# Substitutions in a minibinder against a heptose phosphate kinase/adenosyltransferase

A tyrosine on one of the target's strands lies beneath the binder's second helix, in a site rich in isoleucines and aromatic rings. The target is D-beta-D-heptose 7-phosphate kinase/D-beta-D-heptose 1-phosphate adenosyltransferase from Bacteroidales, possibly a single domain of it.

Target sequence: MDLNFNSCKILIVGDVMLDKYYFGKVERISPEAPVPIVNIVTEESRLGGASNVANNITSLGGQATLCGAIGYDFFGKEIERMAHRKGIKTDFVKTEQPTITKARIIGGRQQIVRIDYEQHLELSEKAREDIQTHLASLFQEFPTLVISDYGKGMISEELCSFLIKTAKSHGTRVIVDPKGQNWKKYAGADLITPNVKELGDIIGHPVKNNDQDIAMAALEIVHHYGLSALLVTRSEQGMSLISDQNILHLPTHSQEVFDVSGAGDTVVAALSLALTQGQDITEAMRIANVAAGIVVQKIGTATLSVEELNTNL

Starting minibinder, 67 residues: MELVPITIDEALEIDNPDKRRIAEDLVELIQHDDFGDANFAFFIQDYSGRRVMFEFKDGRLTAFEFR

Modelled complex:
């Protein structure tokens, strides 16, 4: 294969986050500490949430514009610096609320604690109207919109409905990485990409990870919410496209999975790029499946290059 | 060697700019978040060999110096 995504422009709107890792060694300090004490040696920052989708897009050679909210704090500045180094165009609203940050203290190979530095996003009506007006001006430039919903408040019912309605009026394809149980706001999206757990969350009970149960659950959701299609990521079982017109199951490309962190973001990014380039959904699924197979073999939340993807297609 | 209580501000006067930033960021993150029942500690050693410990226990963040 000789894929080239350089001309693919994707707009990402979603919950922007910073992932921080503080690495150290666990030590005992007698006699005073009843808990493990971590000697912090290094720290690492990674783009999280919607930012990681954008990071995957630019790593594959595409053009990403990322819209979300950050605070006036140091963590927000760090996201902007990292995004610019990765070639991501940022279009952030600044708020008085903290930049969503997930900080982890790691001792040896074990997470000791996770610190959630966050507040559910509440935008003023003025800020929301300004964002909507600005984003509407962008849709002519973008054949594809990705809504990256992590349930942190950026993807409210009002904003989500506005984005989908406006995208459709411009012929912009809408792909949603969903969260939670309120899928009415996603009505009109061209494709929604839940995993098996998220599928269970919306249907109200766990779904067994086999072809028949996945298809039945996904069809129920498609009909109930009036959706066009679901692409269900199924971990070791691959992925499934479910719509009224087509049910397609694609087995995993790799039998070994070492780390699934962020694999869903890679699927969304690769899928979005392939569809933007004009691939049909079946070929886009195959490309995304190969891309996911590559990143799950890497340690931690990883991305891939278009060269890695081409070598494995 | 013993742990001597000090103020958070005294503990943050760390002679290593990178480690001072780490400690300052962690103190800010910890004081903003509600850990409930979580207990943990971390320490930093600076260029002079001075070691300071930050302990979160029973909902309180306290600091100590190794002497």
């Amino acid at each position: 294969m000789d894929l080239n995504f350089n001309s693919c422009k994707i707009l990402i709107v979603g919950d922007v986050m910073l992932d921080k890792y503080y690495f150290g060694k666990v030590e005992r300090i007698s006699p005073e500490a009843p808990v493990p004490i971590v000697n912090i040696v290094t720290e690492e920052s990674r783009l999280g949430g919607a930012s990681n989708v954008a990071n995957n897009i630019t790593s594959l050679g595409g053009q990403a514009t990322l819209c979300g909210a950050i605070g006036y704090d140091f963590f927000g500045k760090e996201i902007e610096r990292m995004a610019h180094r990765k070639g991501i165009k940022t279009d952030f609203v600044k708020t008085e609320q903290p930049t969503i940050t997930k900080a982890r203290i790691i001792g040896g190979r074990q997470q000791i604690v996770r610190i959630d530095y966050e507040q559910h996003l509440e935008l003023s009506e003025k800020a929301r109207e300004d964002i909507q007006t600005h984003l509407a001006s962008l849709f002519q430039e973008f054949p594809t919109l990705v809504i990256s919903d992590y349930g942190k408040g950026m993807i409210s019912e009002e904003l989500c409905s506005f984005l989908i309605k406006t995208a459709k009026s411009h012929g912009t394809r809408v792909i949603v990485d969903p969260k939670g149980q309120n899928w009415k706001k996603y009505a009109g999206a061209d494709l929604i990409t839940p995993n098996v757990k998220e599928l269970g969350d919306i249907i109200g009970h766990p779904v067994k990870n086999n072809d028949q149960d996945i298809a039945m659950a996904a069809l129920e959701i498609v009909h109930h919410y009036g959706l066009s299609a679901l692409l269900v990521t199924r971990s070791e079982q691959g992925m499934s496209l479910i719509s009224d017109q087509n049910i397609l199951h694609l087995p995993t490309h790799s039998q070994e999975v070492f780390d699934v962190s962020g694999a869903g973001d890679t699927v969304v990014a690769a899928l979005s790029l392939a569809l933007t380039q004009g691939q049909d959904i079946t070929e886009a699924m195959r490309i995304a499946n190969v891309a996911a197979g590559i990143v799950v073999q890497k340690i931690g939340t990883a991305t891939l290059s278009v060269e890695e993807l081409n070598t494995n297609l | 060697m013993e742990l001597v209580p000090i103020t958070i501000d005294e503990a943050l006067e760390i002679d290593n700019p990178d480690k001072r930033r780490i400690a300052e960021d962690l103190v800010e993150l910890i004081q903003h978040d509600d850990f409930g029942d979580a207990n943990f500690a971390f320490f930093i050693q600076d260029y002079s060999g001075r070691r300071v410990m930050f302990e979160f226990k029973d909902g309180r963040l306290t600091a100590f110096e190794f002497r």

All structures and binding outcomes here are predictions, untested by experiment.

At the start, the binder's second helix rests Ile22, Leu26 and Leu29 on that tyrosine, target Tyr22. Its second strand pairs with the backbone of target Val38 and Ile40, and the loop between helix and strand covers target Ile115. Each trial makes one substitution in the incumbent, the best design so far.

## 1. D25E

D25E gives a better predicted binder, which becomes the incumbent. In the second helix, Asp25 touches only target Phe75. Glu25 keeps that contact, forms a salt bridge with target Lys20, hydrogen-bonds to Tyr22 and meets Phe74. Binder Glu24 and Glu28 also settle against that ring, while Ile22 leaves target Ile40. The extra methylene probably brings the carboxylate within reach of its partners, outweighing the nearby like charge of target Glu43.

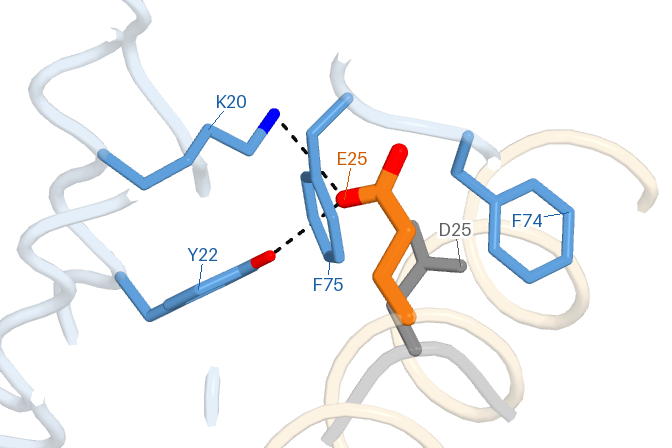
D25E, with the old side chain in gray, the new one in orange, and target Lys20, Tyr22, Phe74 and Phe75 in blue. The close-ups each come from a single predicted structure, whose polar contacts are dashed; only those that persist from model to model count as bonds in the text.

## 2. E25R

The predicted interaction between the target and the E25R variant suffers. Arg25 forms salt bridges with target Glu43 and Glu78, but puts a positive charge beside Lys20 and gives up Tyr22 and Phe74. Binder Glu24 and Glu28 lose their aromatic packing too. Glutamate's partners appear to be worth more than arginine's, and Glu25 stays.

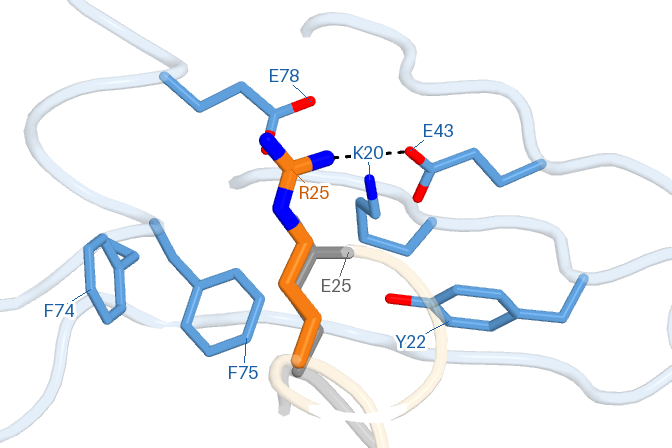
E25R with target Lys20, Tyr22, Glu43, Phe74, Phe75 and Glu78.

## 3. I30W

With I30W, the binder is expected to bind less avidly. Ile30, in the second helix, only grazes target Ile115, and the variant cannot be placed reliably. The indole may be too bulky here, though the contacts do not establish a cause.

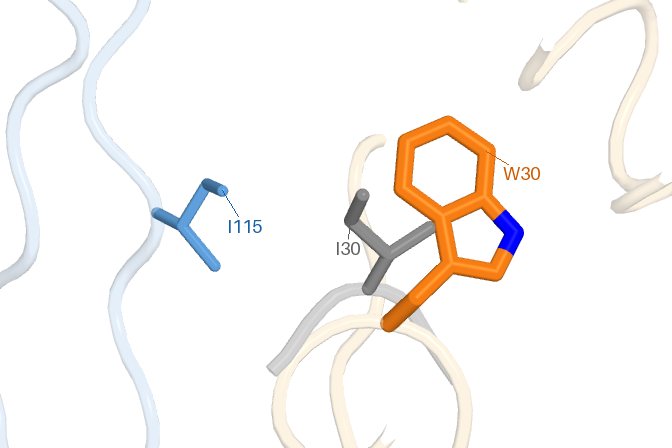
I30W beside target Ile115.

## 4. E25F

If E25F is made, predicted binding is far poorer. The variant has no dependable bound structure, but a phenyl ring cannot reproduce Glu25's salt bridge to target Lys20 or its hydrogen bond to Tyr22. Taken with aspartate and arginine, this suggests that the position needs both negative charge and reach.

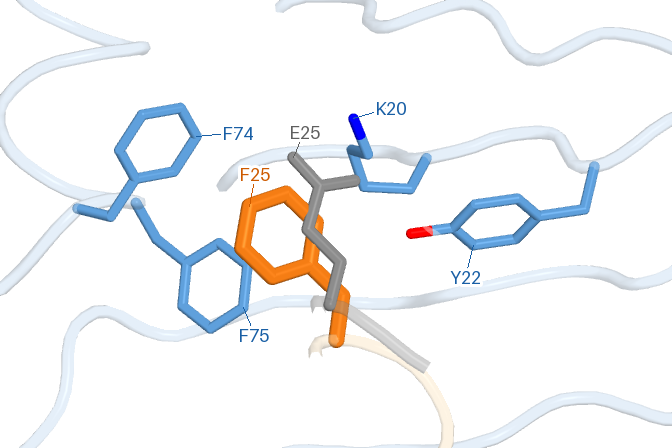
E25F with target Lys20, Tyr22, Phe74 and Phe75.

## 5. E24P

The E24P variant is computed to bind far less strongly than the incumbent. Glu24 leans on target Phe74, whereas the proline variant's placement is uncertain. Proline lacks an amide hydrogen and restricts the backbone, so it plausibly distorts the helix carrying binder Glu25.

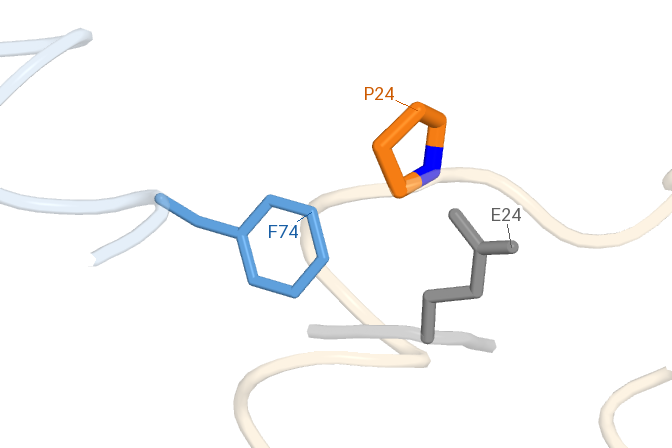
E24P laid onto the earlier design's pose, beside target Phe74.

## 6. E28R

E28R brings no real change in predicted binding. Arg28 still lies against target Phe74 and Tyr117 from the second helix. It loses Glu28's hydrogen bond to Tyr117 but removes a like-charge pairing with target Asp73, and these effects may cancel. The incumbent keeps Glu28.

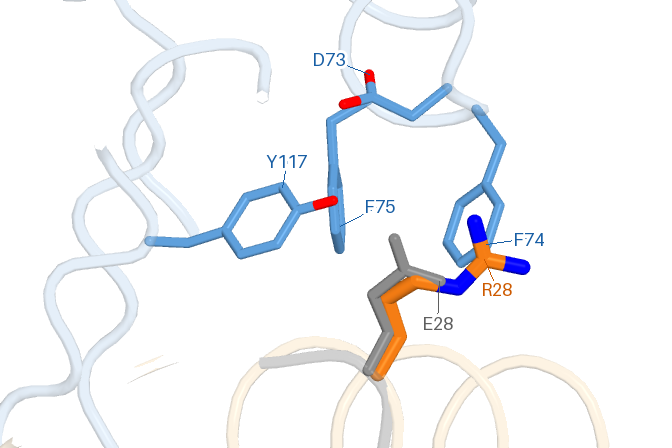
E28R with target Asp73, Phe74, Phe75 and Tyr117.

## 7. R21N

The modelled interaction suffers with R21N. Arg21, in the second helix, forms a salt bridge with target Glu43 despite sitting near target Lys20 and Arg81. No trustworthy pose emerges for the variant. Short, neutral asparagine cannot make that bridge and is a poorer helix former, and either could account for the loss.

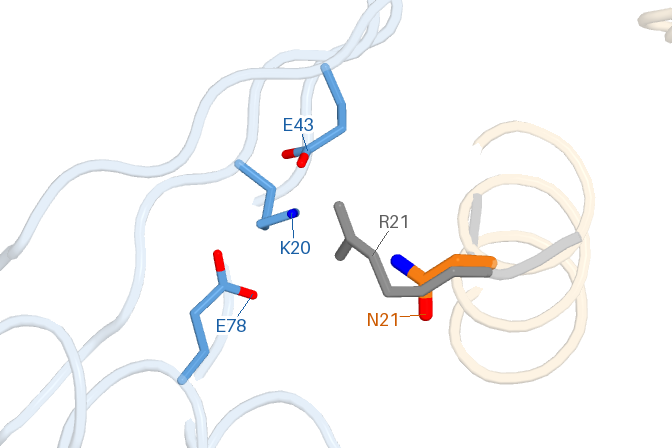
R21N with target Lys20, Glu43 and Glu78.

## 8. F42Y

With F42Y, the binder is predicted to bind far less avidly. Phe42, on the second strand, sits against target Val38 and Ile40, while the tyrosine variant's docking is unresolved. The added hydroxyl may be buried in nonpolar surroundings without a hydrogen-bond partner.

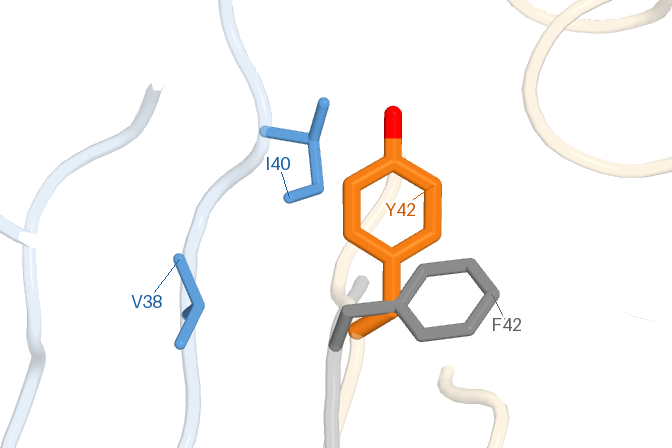
F42Y laid onto the earlier design's pose, with target Val38 and Ile40.

## 9. I8E

If I8E is made, binding is expected to be comparable. Neither side chain at this first-helix position keeps steady contact with the target. Gains elsewhere, including a backbone hydrogen bond from binder Phe43 to target Ile40, bring no clear benefit, and Ile8 remains.

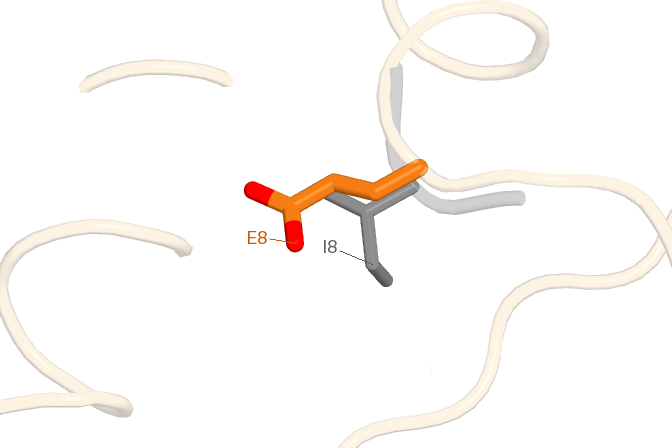
I8E, with no target residue close enough to be drawn.

## 10. F43I

The F43I variant is predicted to bind far more strongly than the incumbent, and replaces it. Like Phe43, Ile43 lies against target Ile37 and Asn39 and pairs with the backbone of Val38. It adds a backbone hydrogen bond to target Ile40, although that bond also appears with I8E, to no advantage. Elsewhere, binder Ile44 meets target Ile40, binder Lys19 reaches target Val41, and binder Arg51 forms a salt bridge with target Glu27, which the phenyl ring previously touched. A compact, beta-branched side chain suits a strand and probably lets the two sheets fit more closely.

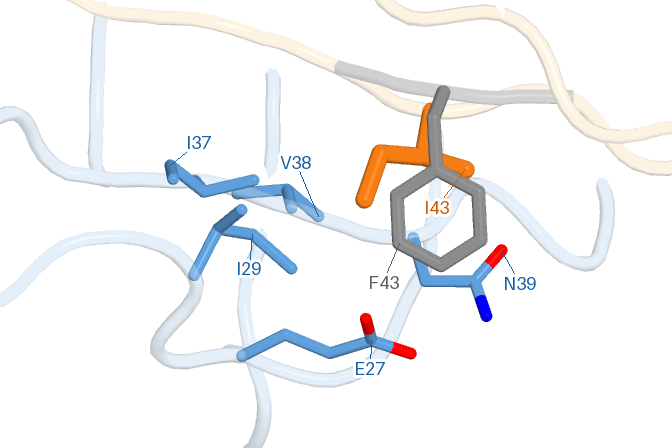
F43I with target Glu27, Ile29, Ile37, Val38 and Asn39.

## 11. F35A

F35A leaves predicted binding about the same. Phe35, in the loop, covers target Val113 and Ile115, whereas alanine only brushes Ile115. The ring seems to contribute less than its contacts suggest, but the incumbent retains it.

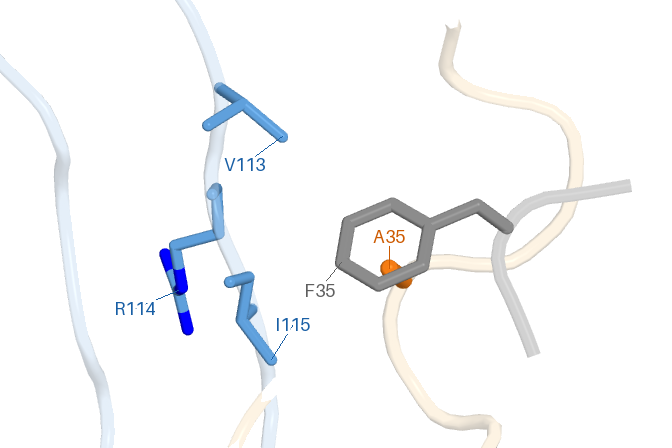
F35A with target Val113, Arg114 and Ile115.

## 12. D33G

The computed interaction benefits from D33G, and the variant becomes the incumbent. Asp33, in the same loop, touches target Ile115 and hydrogen-bonds to the backbone of Asp116. Gly33 makes little contact itself, but its neighbour Asp34 now pairs backbone to backbone with target Asp116. Binder Leu26 also gains target Ile40, and binder Lys57 gains target Val35. Glycine's conformational freedom probably lets the loop settle into a better fit.

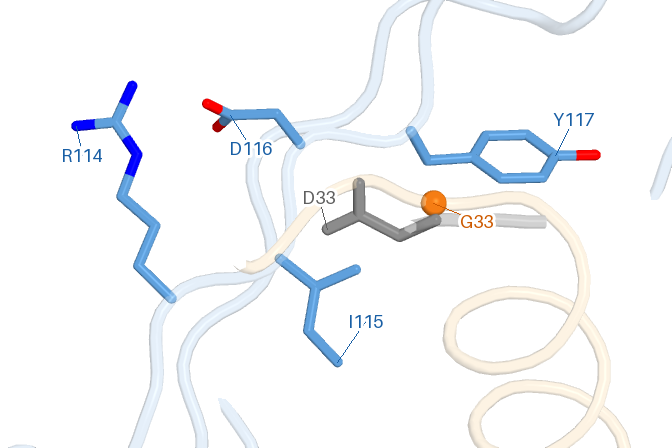
D33G with target Arg114, Ile115, Asp116 and Tyr117.

## 13. E24F

With E24F, the binder is expected to bind much as before. Both side chains rest on target Phe74, and the aromatic pairing offers no evident gain, so Glu24 stays. This tolerance supports the inference that proline's penalty here comes from the backbone.

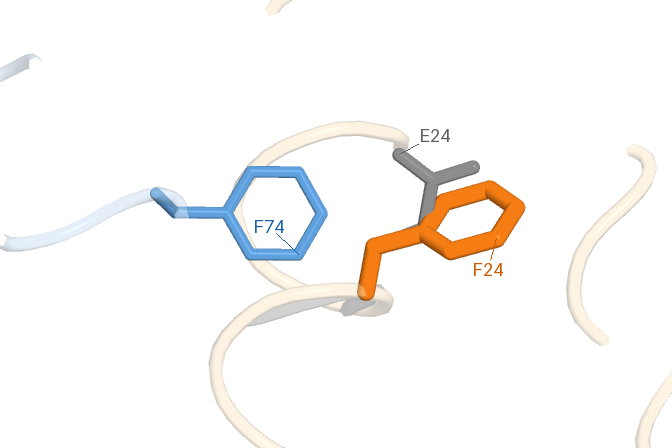
E24F beside target Phe74.

## 14. F40Y

If F40Y is made, modelled binding is far poorer. On the second strand, Tyr40 meets target Ile105 and Val113 just as Phe40 does, so the contacts do not explain the drop. As at binder position 42, the cost may lie in burying a hydroxyl among aliphatic side chains.

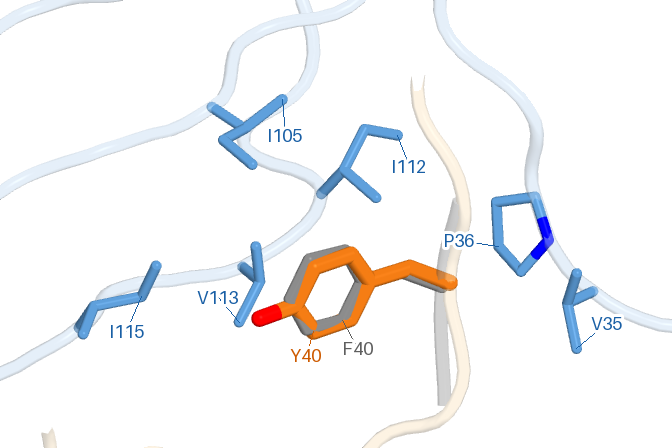
F40Y with target Val35, Pro36, Ile105, Ile112, Val113 and Ile115.

## 15. E55I

The E55I variant is computed to bind about as strongly as the incumbent, and is not carried forward. On the third strand, Glu55 skims target Val35, while Ile55 rests on target Ala33. This peripheral contact is probably too small to matter.

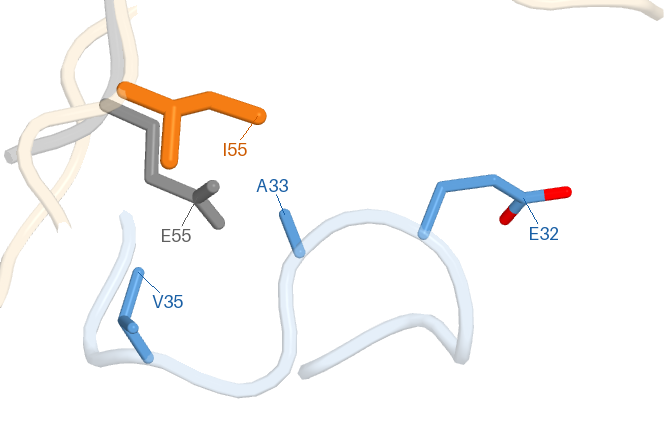
E55I with target Glu32, Ala33 and Val35.

## 16. K57I

K57I makes no appreciable difference to predicted binding. Either side chain reaches target Val35 from the third strand, suggesting that lysine's methylenes already supply the useful nonpolar surface. Lys57 is retained.

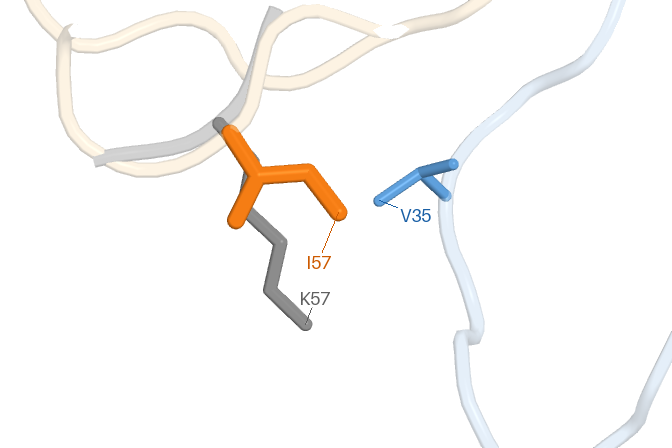
K57I beside target Val35.

## 17. K19L

The predicted interaction is essentially unaffected by K19L. In the second helix, Leu19 sits more firmly on target Val41 than Lys19 does. However, binder Arg21 loses its salt bridge to target Glu43, and binder Leu26 leaves target Ile40. Gains and losses may balance, and the incumbent stands.

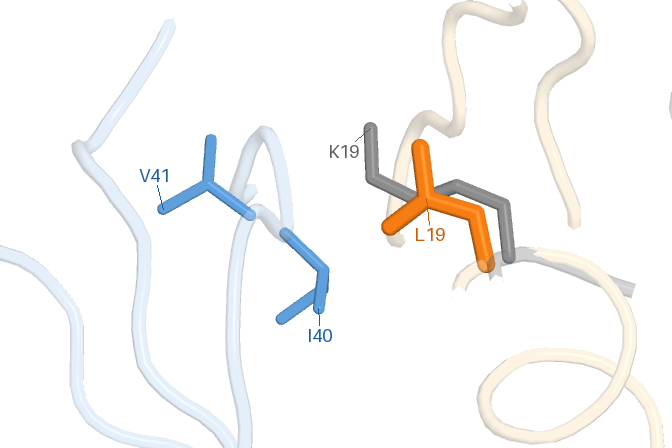
K19L with target Ile40 and Val41.

## The best design

The best design combines D25E, D33G and F43I. Its interface is modelled with confidence, and it is predicted to bind far better than the start.

Final sequence: MELVPITIDEALEIDNPDKRRIAEELVELIQHGDFGDANFAFIIQDYSGRRVMFEFKDGRLTAFEFR

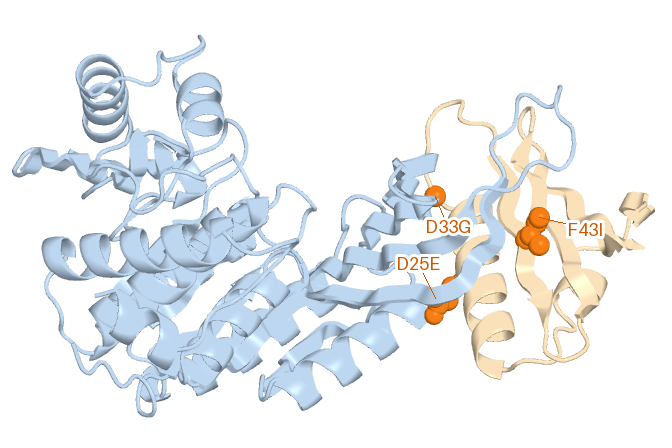
The whole final complex, with the target in pale blue, the binder in pale orange and the side chains that differ from the start as orange spheres.

## What this target wants

Along the binder's helix, the predictions favor glutamate at 25, long enough to reach target Lys20 and Tyr22, and arginine over asparagine at 21, facing target Glu43. Binder Ile22, Leu26 and Leu29 cover target Tyr22, though no trial varies them. Along the paired strand, the predictions favor phenylalanine at 40 and 42 and compact isoleucine at 43. In the connecting loop they favor glycine at 33, with the backbone of residue 34 bonded to target Asp116.

They argue against tyrosine at binder positions 40 and 42, proline at 24, tryptophan at 30, and a shorter, positive or aromatic side chain at 25. Positions 8, 19, 28, 35, 55 and 57 each tolerate the one alternative tried, and 24 accepts phenylalanine. Extra hydrophobic surface at the rim brings no predicted gain, so the priorities are close strand pairing, nonpolar rings against the target's aliphatic patch, and an acid that reaches target Lys20.